Recognition of an I42 family protease inhibitor by a nanobody

The surface covered by the nanobody consisted mainly of β-strands of the target, a protease inhibitor I42 family protein from Rosenbergiella, and mixed aliphatic side chains with glutamines and charged residues. All structures and binding outcomes here were computed, and no measured affinity supports them.

Target sequence: MNRYTMIIAGIAMLLSLPALATDQKQRLEGVEGQLVQLVVASHPTTGYQWMIKQLPKQLIFISADHQHPENCPKGAVGCPTQQTFTFIAQQKGSADLQLIYGRSFDKASWKVETVAVTIK

Starting nanobody: DVQLVESGGGLVQPGGSLRLSCAASGDISSPLSVGWYRQAPGKQRELVATISSGGSTNYADSVKGRFTISRDNAKNTVYLQMNSLRPEDTAVYYCNADVPLRPGMRVLYWGQGTLVTVSS

Predicted starting complex, target first:
């Protein structure tokens, strides 16, 4: 006595789905002359790191640094680190910054990430 | 875009008080996480205080009990109330904002700084 199934077709007009799309701006914004830092999570002990594929002319690259989290247990492997890319916004305009996440010698691992850039 | 403007710096006698402001402007959809940093001549920039988007605060040991960070979300402004000022508090004070772009990627924006001089 465990069989029940009823499928009612044609009630689509009673279902209202909320609009879940949020128009979030996912871009690096800056003002000409401003120092801007992009901070990304990485796993360098697995050989994975972020690399710059294409730097737009609106940005001057200054440095890339790695930081280990202070709360990583001693002797642990695979703790995430942070890479910090430091730029100067040198020129107004909009362009794309292209990054690669992957292992340097394994092109099959590469994933291109694009960051829209707007400098005012 | 996120633009940060510090104000409220100046010359003050030891034991005096100043209130710094960090006003964030531009297309801001949520409260920012903000940090105050300072850099004295010949020294590295150091963290002074932070306030998260949820209002949680943290302080450097050197300023605990003397400095108070607070926020006014309606104005998108963060304040640093500095009391009992000492000559070693002399520095350029910077605010920064931490803006997430996507999971594992965030941008740090810096203001231009405001000078605080504590001297008789």
């Amino acid at each position: 006595m465990n069989r029940y199934t009823m499928i009612i077709a044609g009630i689509a007009m009673l279902l209202s789905l909320p609009a879940l799309a949020t128009d979030q701006k996912q871009r690096l914004e800056g003002v000409e002359g401003q120092l801007v830092q992009l901070v990304v999570a990485s796993h360098p002990t697995t050989g994975y790191q972020w690399m710059i594929k294409q730097l737009p002319k609106q940005l001057i690259f200054i440095s890339a640094d790695h930081q280990h989290p202070e709360n990583c247990p001693k002797g642990a492997v695979g703790c995430p680190t942070q890479q910090t890319f430091t730029f100067i916004a040198q020129q107004k305009g909009s362009a794309d910054l292209q990054l690669i996440y992957g292992r340097s010698f394994d092109k099959a691992s590469w994933k291109v990430e694009t960051v829209a850039v707007t400098i005012k | 875009d996120v633009q940060l403007v510090e104000s409220g710096g100046g010359l003050v006698q030891p034991g005096g008080s100043l209130r710094l402001s960090c006003a964030a402007s531009g297309d801001i959809s949520s409260p920012l996480s903000v940090g105050w940093y300072r850099q004295a001549p010949g020294k590295q920039r150091e963290l002074v205080a932070t306030i998260s988007s949820g209002g949680s605060t943290n302080y450097a040991d050197s300023v605990k009990g003397r400095f108070t960070i607070s926020r006014d979300n309606a104005k998108n402004t963060v304040y640093l109330q500095m009391n009992s000022l000492r000559p070693e508090d002399t520095a350029v004070y910077y605010c920064n904002a931490d803006v997430p772009l996507r999971p594992g990627m965030r941008v740090l924006y810096w203001g231009q700084g405001t000078l605080v001089t504590v001297s008789s």

Numbering runs sequentially along each chain, without an antibody scheme. At the outset, the binder's third complementarity-determining region (CDR3) lay along target residues Q37 to A41, joined to them by backbone hydrogen bonds. Each candidate was made from, and compared with, the best design so far, called the parent.

1. Computationally, the binder carrying R to L at position 106 bound far less well than the parent. R106 had paired its backbone with target V39, rested against that residue and hydrogen-bonded to target Q82. Leucine has no polar tip to offer Q82, which may explain why no reliable complex emerged.

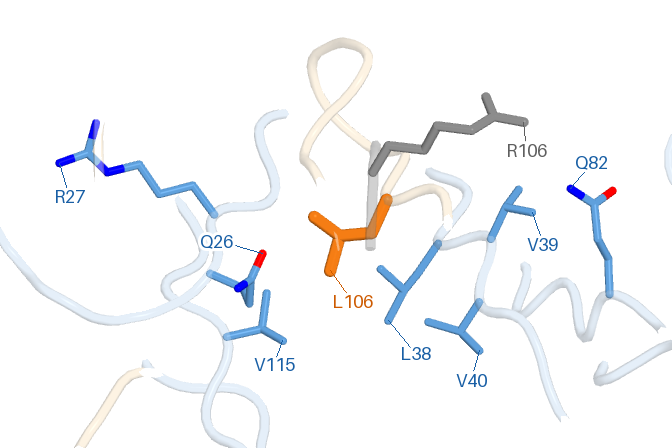
R to L at position 106 near target V39 and Q82, with the old side chain gray, the new one orange and target residues blue. The close-ups each come from a single predicted structure, whose polar contacts are dashed; the text counts only contacts that most of the models share.

2. Following D to Q at position 27, L to N at position 32 and L to G at position 101, the target was predicted to be bound better, and this candidate became the parent. The two CDR1 positions made no lasting target contact before or after. L101 had leaned on target Q26 and R27, whereas glycine only grazed Q26. Binder R102 gained a hydrogen bond to the target Q24 backbone and contact with K25, and the binder V2 backbone bonded to target Q34. Binder D1 left the like-charged target E29 but lost its salt bridge to K120. Removing the leucine may have let the loop settle, although no single mutation could be credited.

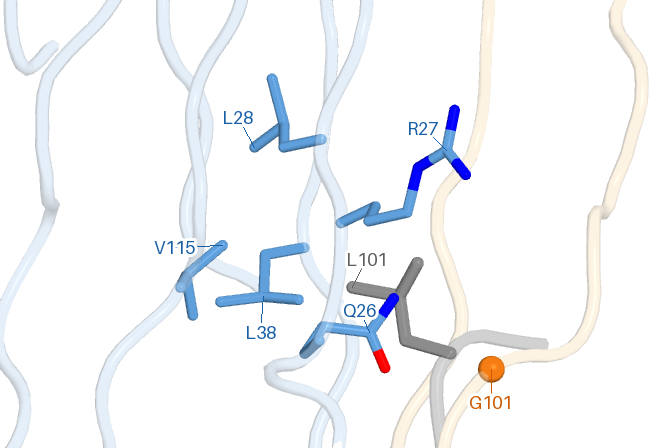
L to G at position 101, with target Q26, R27 and L28.

3. For this binder, L to F at position 108 greatly hindered predicted binding. Phenylalanine kept leucine's backbone bond to target Q37 and its packing on Q37 and V39. Farther away, binder V2, Q3 and Y109 lost contacts with target Q34, V31 and the E29 backbone, respectively. The ring may have fitted only by disturbing the rest of the interface.

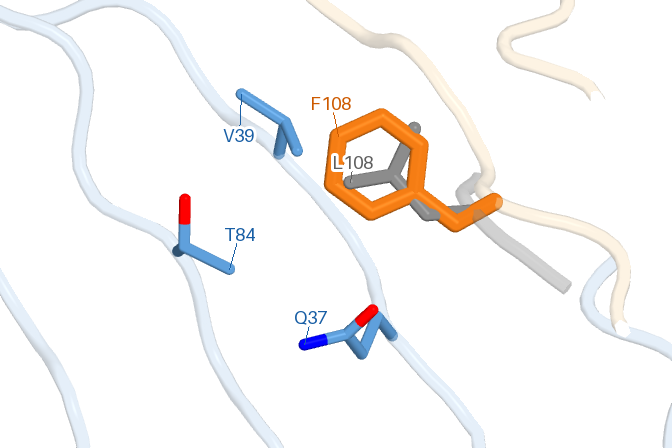
L to F at position 108, with target Q37, V39 and T84.

4. Grafting R to L at position 106 onto the new parent sharply loosened its modelled grip. As in candidate 1, the arginine's contacts with target V39 and Q82 gave way to an uncertain placement, so the dependence on arginine appeared to hold in both backgrounds.

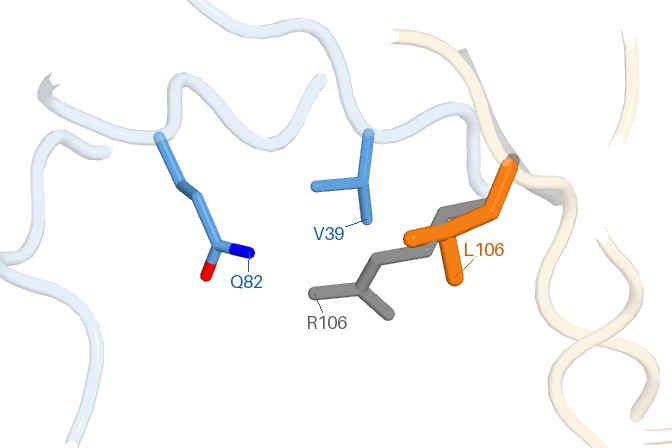
R to L at position 106, with target V39 and Q82.

5. Per the model, L to H at position 108 impaired recognition of the target. Histidine preserved leucine's contacts with target Q37 and V39 and added a hydrogen bond to Q37, but binder W110 lost its backbone pairing with target L35. Both rings tried here fared worse than leucine, suggesting that an aliphatic shape mattered more than an extra polar bond.

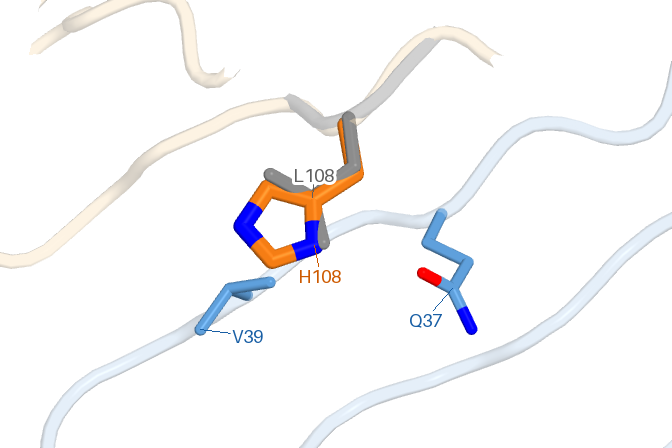
L to H at position 108, with target Q37 and V39.

6. Computationally, the binder carrying G to D at position 104, L to N at position 108 and Y to A at position 109 fell far short of the parent. G104 and L108 had bonded to the backbones of target A41 and Q37, while Y109 had touched E29 and V36 and bonded to the E29 backbone. No dependable pose remained. The loss of two large packing side chains was a plausible cause, but the three effects could not be separated.

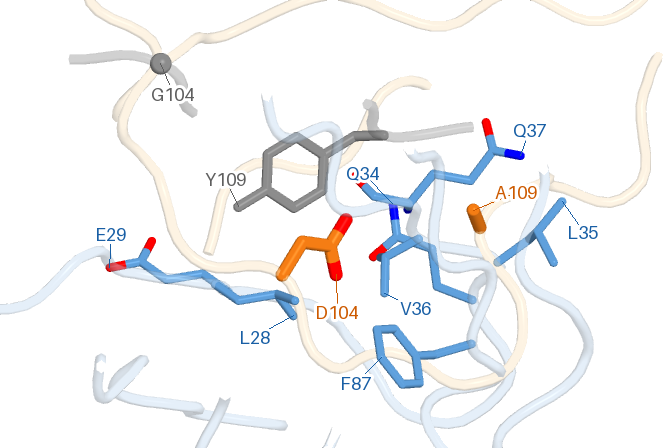
Y to A at position 109 and G to D at position 104, laid onto the parent's pose, with target residues including E29, V36 and Q37.

7. Following G to F at position 104, predicted binding was weaker than the parent's. The backbone bond to target A41 survived and the ring added packing on A41, yet the same V2, Q3 and Y109 contacts were lost as in candidate 3. Glycine allows backbone angles that other residues resist, and the loop may have needed that freedom.

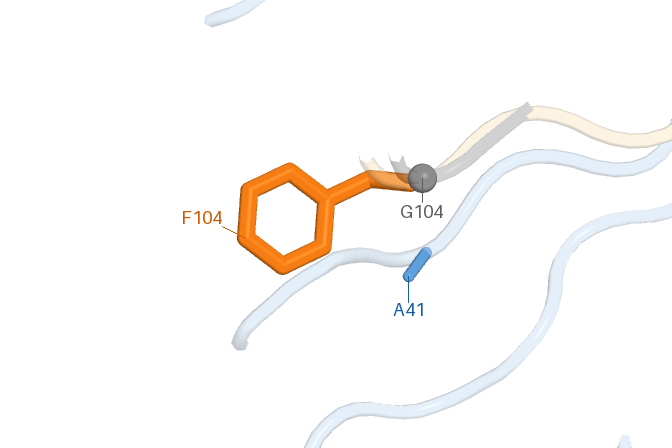
G to F at position 104, with target A41.

8. R to Y at position 102 was predicted to hinder binding severely. Tyrosine retained the packing and backbone-mediated bond with target Q26, but lacked arginine's bond to the Q24 backbone and its contact with K25. Binder Y109 also lost its hold on target V36 and the E29 backbone. A long, flexible hydrogen-bond donor apparently suited this target loop better than a rigid ring.

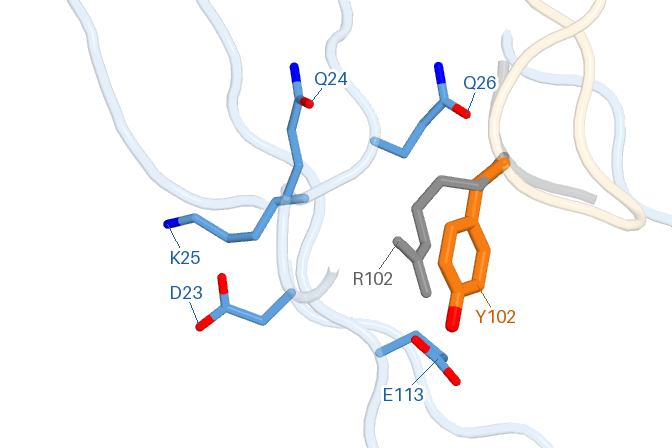
R to Y at position 102, with target Q24, K25 and Q26.

9. Grafting Y to N at position 109 onto the parent greatly weakened its computed hold. Tyrosine had combined packing on target E29 and V36 with a hydrogen bond to the E29 backbone. Asparagine, though polar, was probably too short to do both, and the binder could not be placed with confidence.

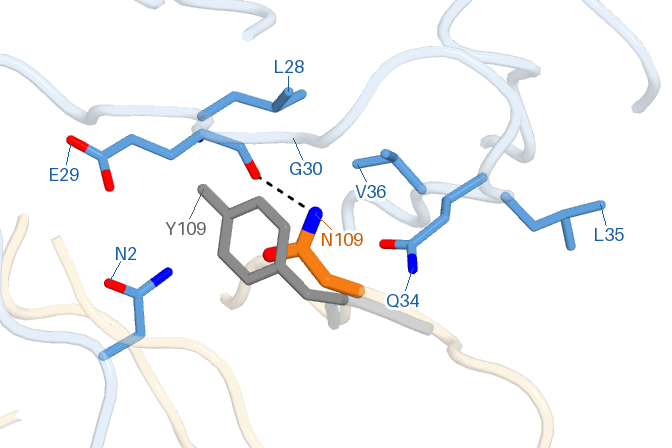
Y to N at position 109, with target E29, Q34 and V36.

10. Per the model, V to H at position 107 badly impaired recognition. Valine had only brushed target Q26 to L28, Q37 and L38. Histidine pressed on L28 and E29 and bonded to the E29 backbone, but the binder shifted, and its Y109 lost both that backbone and target V36. The new ring seemed to gain its contacts at the tyrosine's expense.

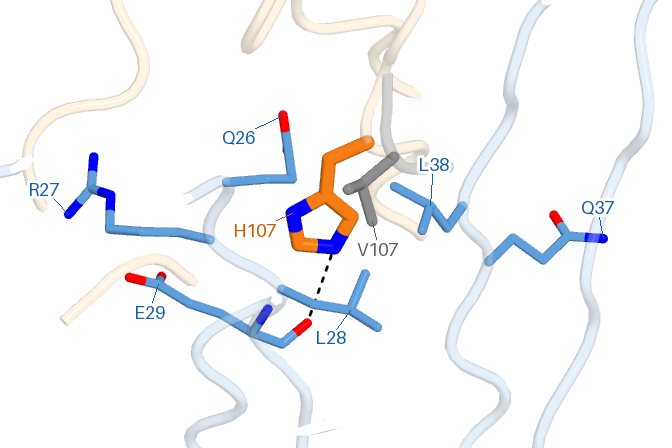
V to H at position 107, with target L28, E29 and L38.

11. Computationally, the binder carrying R to G at position 106 compared very unfavorably with the parent. Glycine removed the side chain that had covered target V39 and reached Q82, and no credible pose was found. Since leucine had also fared poorly, arginine's combination of a long stem and a polar tip was probably what counted.

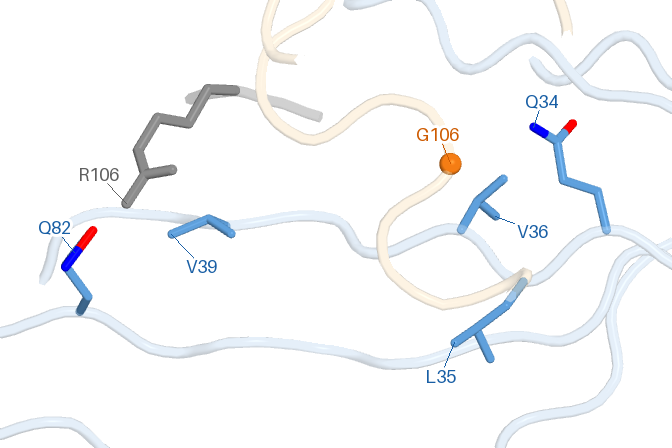
R to G at position 106, laid onto the parent's pose, with target residues including V39 and Q82.

12. Following G to K at position 104, the target was expected to be bound much less well. Lysine kept the backbone bond to target A41 and reached target W50, but binder V2, Q3 and Y109 gave up the same contacts as with phenylalanine. Two very different side chains thus had similar consequences, consistent with a backbone that preferred glycine.

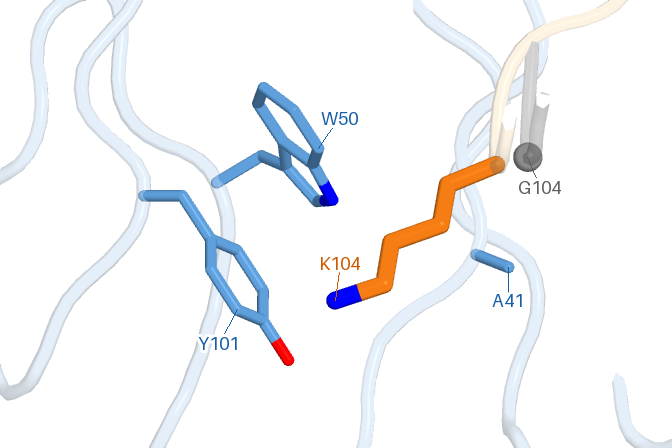
G to K at position 104, with target A41, W50 and Y101.

13. For this binder, V to I at position 107 helped predicted binding, and the mutation was carried forward. Where valine had made only glancing contact, isoleucine packed against target L28 and L38. One extra carbon apparently filled this hydrophobic space while preserving the β-branching that favors an extended backbone.

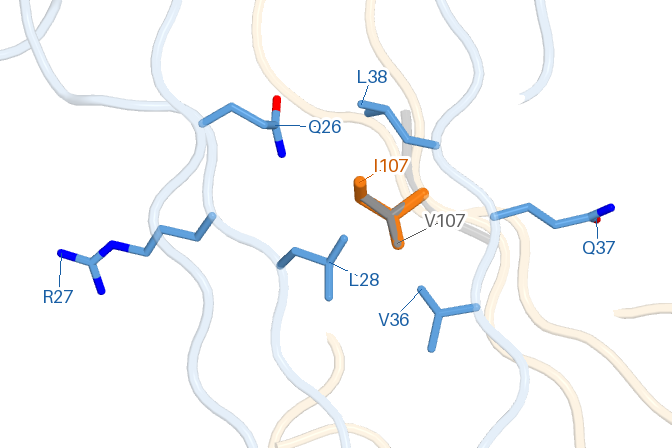
V to I at position 107, with target L28 and L38 and their neighbors.

14. Grafting S to T at position 56 onto the parent left its modelled grip about the same, and serine was kept. Neither residue at this CDR2 position made sustained contact with the target, so the added methyl group had no evident partner.

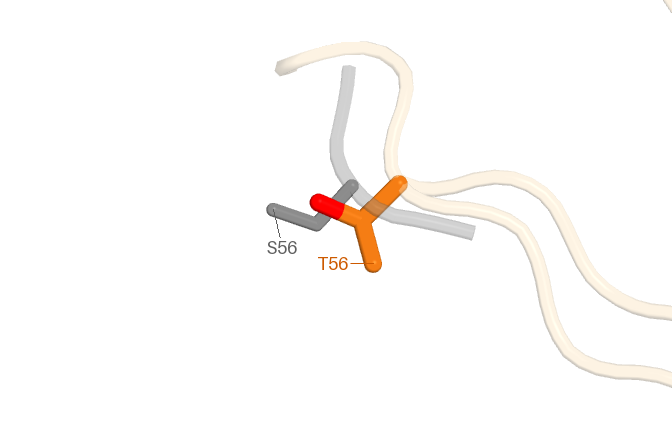
S to T at position 56, with no target residue close enough to be drawn.

15. Per the model, Y to W at position 109 severely impaired recognition. Tyrosine's contacts with target E29 and V36 were replaced by no trustworthy arrangement. Tryptophan is aromatic but broader, and it holds its hydrogen-bond donor elsewhere. Together with the asparagine result, this suggested that the site required tyrosine's particular dimensions.

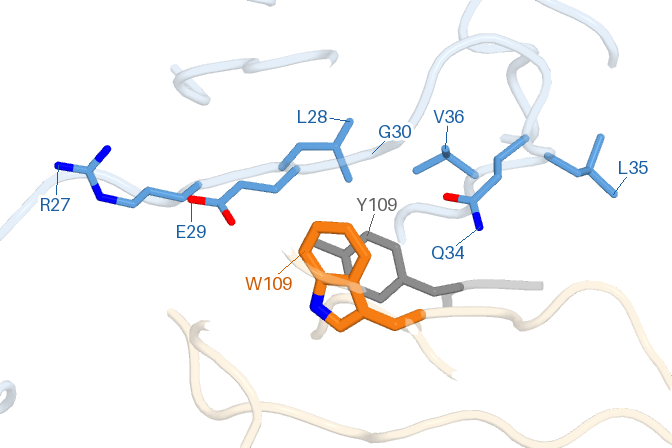
Y to W at position 109, with target E29, Q34 and V36.

16. Computationally, the binder carrying I to L at position 107 bound far worse than the parent. Leucine kept contact with target L28 but exchanged L38 for Q26, while binder V2, Q3 and R102 lost contacts with target Q34, V31 and K25, respectively. Because the two residues are isomers, the position of the branch was the likely cause.

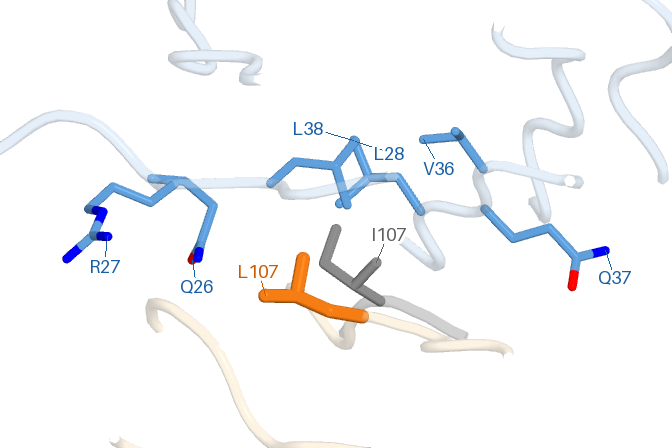
I to L at position 107, with target Q26, L28 and L38.

17. Following P to Y at position 31, predicted binding improved, and this candidate became the parent. Neither residue at this CDR1 position touched the target consistently, but binder V2 gained a backbone pairing with target E29. Any effect was presumably indirect, and the contacts did not reveal how it arose.

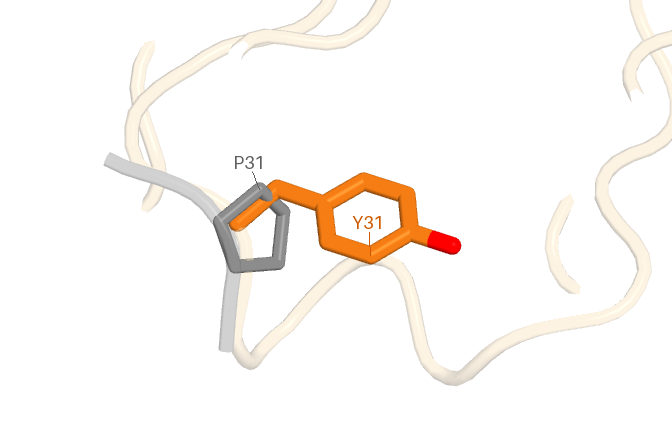
P to Y at position 31, with no target residue close enough to be drawn.

18. Together, R to S at position 102, I to M at position 107 and Y to S at position 109 greatly hindered predicted binding. The original residues had engaged target Q24 to Q26, L28 and L38, and E29, Q34 and V36, respectively. The candidate had no well-defined pose. Each position had already proved sensitive, so none could be singled out.

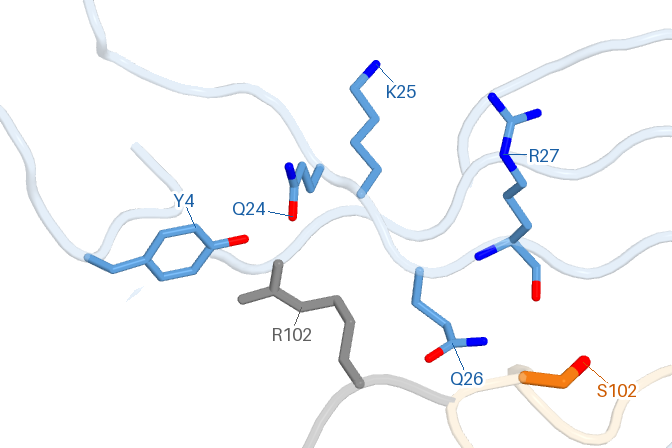
R to S at position 102, laid onto the parent's pose, with target Q24, K25 and Q26.

19. Grafting Y to N at position 109 onto the current parent drastically loosened its predicted grip. Y109 by now packed on target Q34 as well as E29 and V36, and asparagine again yielded no convincing complex. The gains at positions 107 and 31 evidently did not make up for the missing ring.

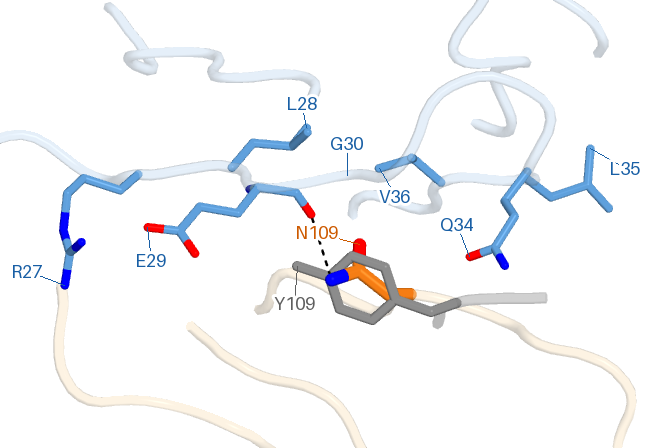
Y to N at position 109, with target E29, Q34 and V36.

The best design was candidate 17, which was predicted to bind far better than the starting nanobody, with a confidently modelled interface. It carried Q27, Y31, N32, G101 and I107.

Final nanobody: DVQLVESGGGLVQPGGSLRLSCAASGQISSYNSVGWYRQAPGKQRELVATISSGGSTNYADSVKGRFTISRDNAKNTVYLQMNSLRPEDTAVYYCNADVPGRPGMRILYWGQGTLVTVSS

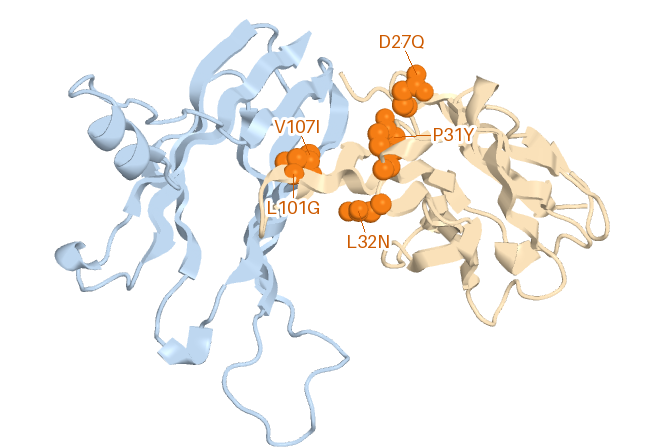
The whole final complex, with the target pale blue, the binder pale orange and side chains that differ from the start as orange spheres.

The predictions favored a binder that paired its G104, R106, L108 and W110 backbones with target A41, V39, Q37 and L35, like an added β-strand. Along that stretch they preferred glycine at 104, arginine at 106 to reach target Q82, isoleucine at 107 against L28 and L38, leucine at 108 over Q37 and V39, and tyrosine at 109 against E29, Q34 and V36. Binder R102 held the target's Q24 to Q26 segment. Binder M105, W110 and the first three residues also contributed contacts but were never varied.

The predictions disfavored added side chains at 104, rings at 102, 107 and 108, a relocated branch at 107, and every replacement tried at 106 and 109. A new local contact was generally a poor bargain when it came with the loss of established bonds elsewhere along the target's strands.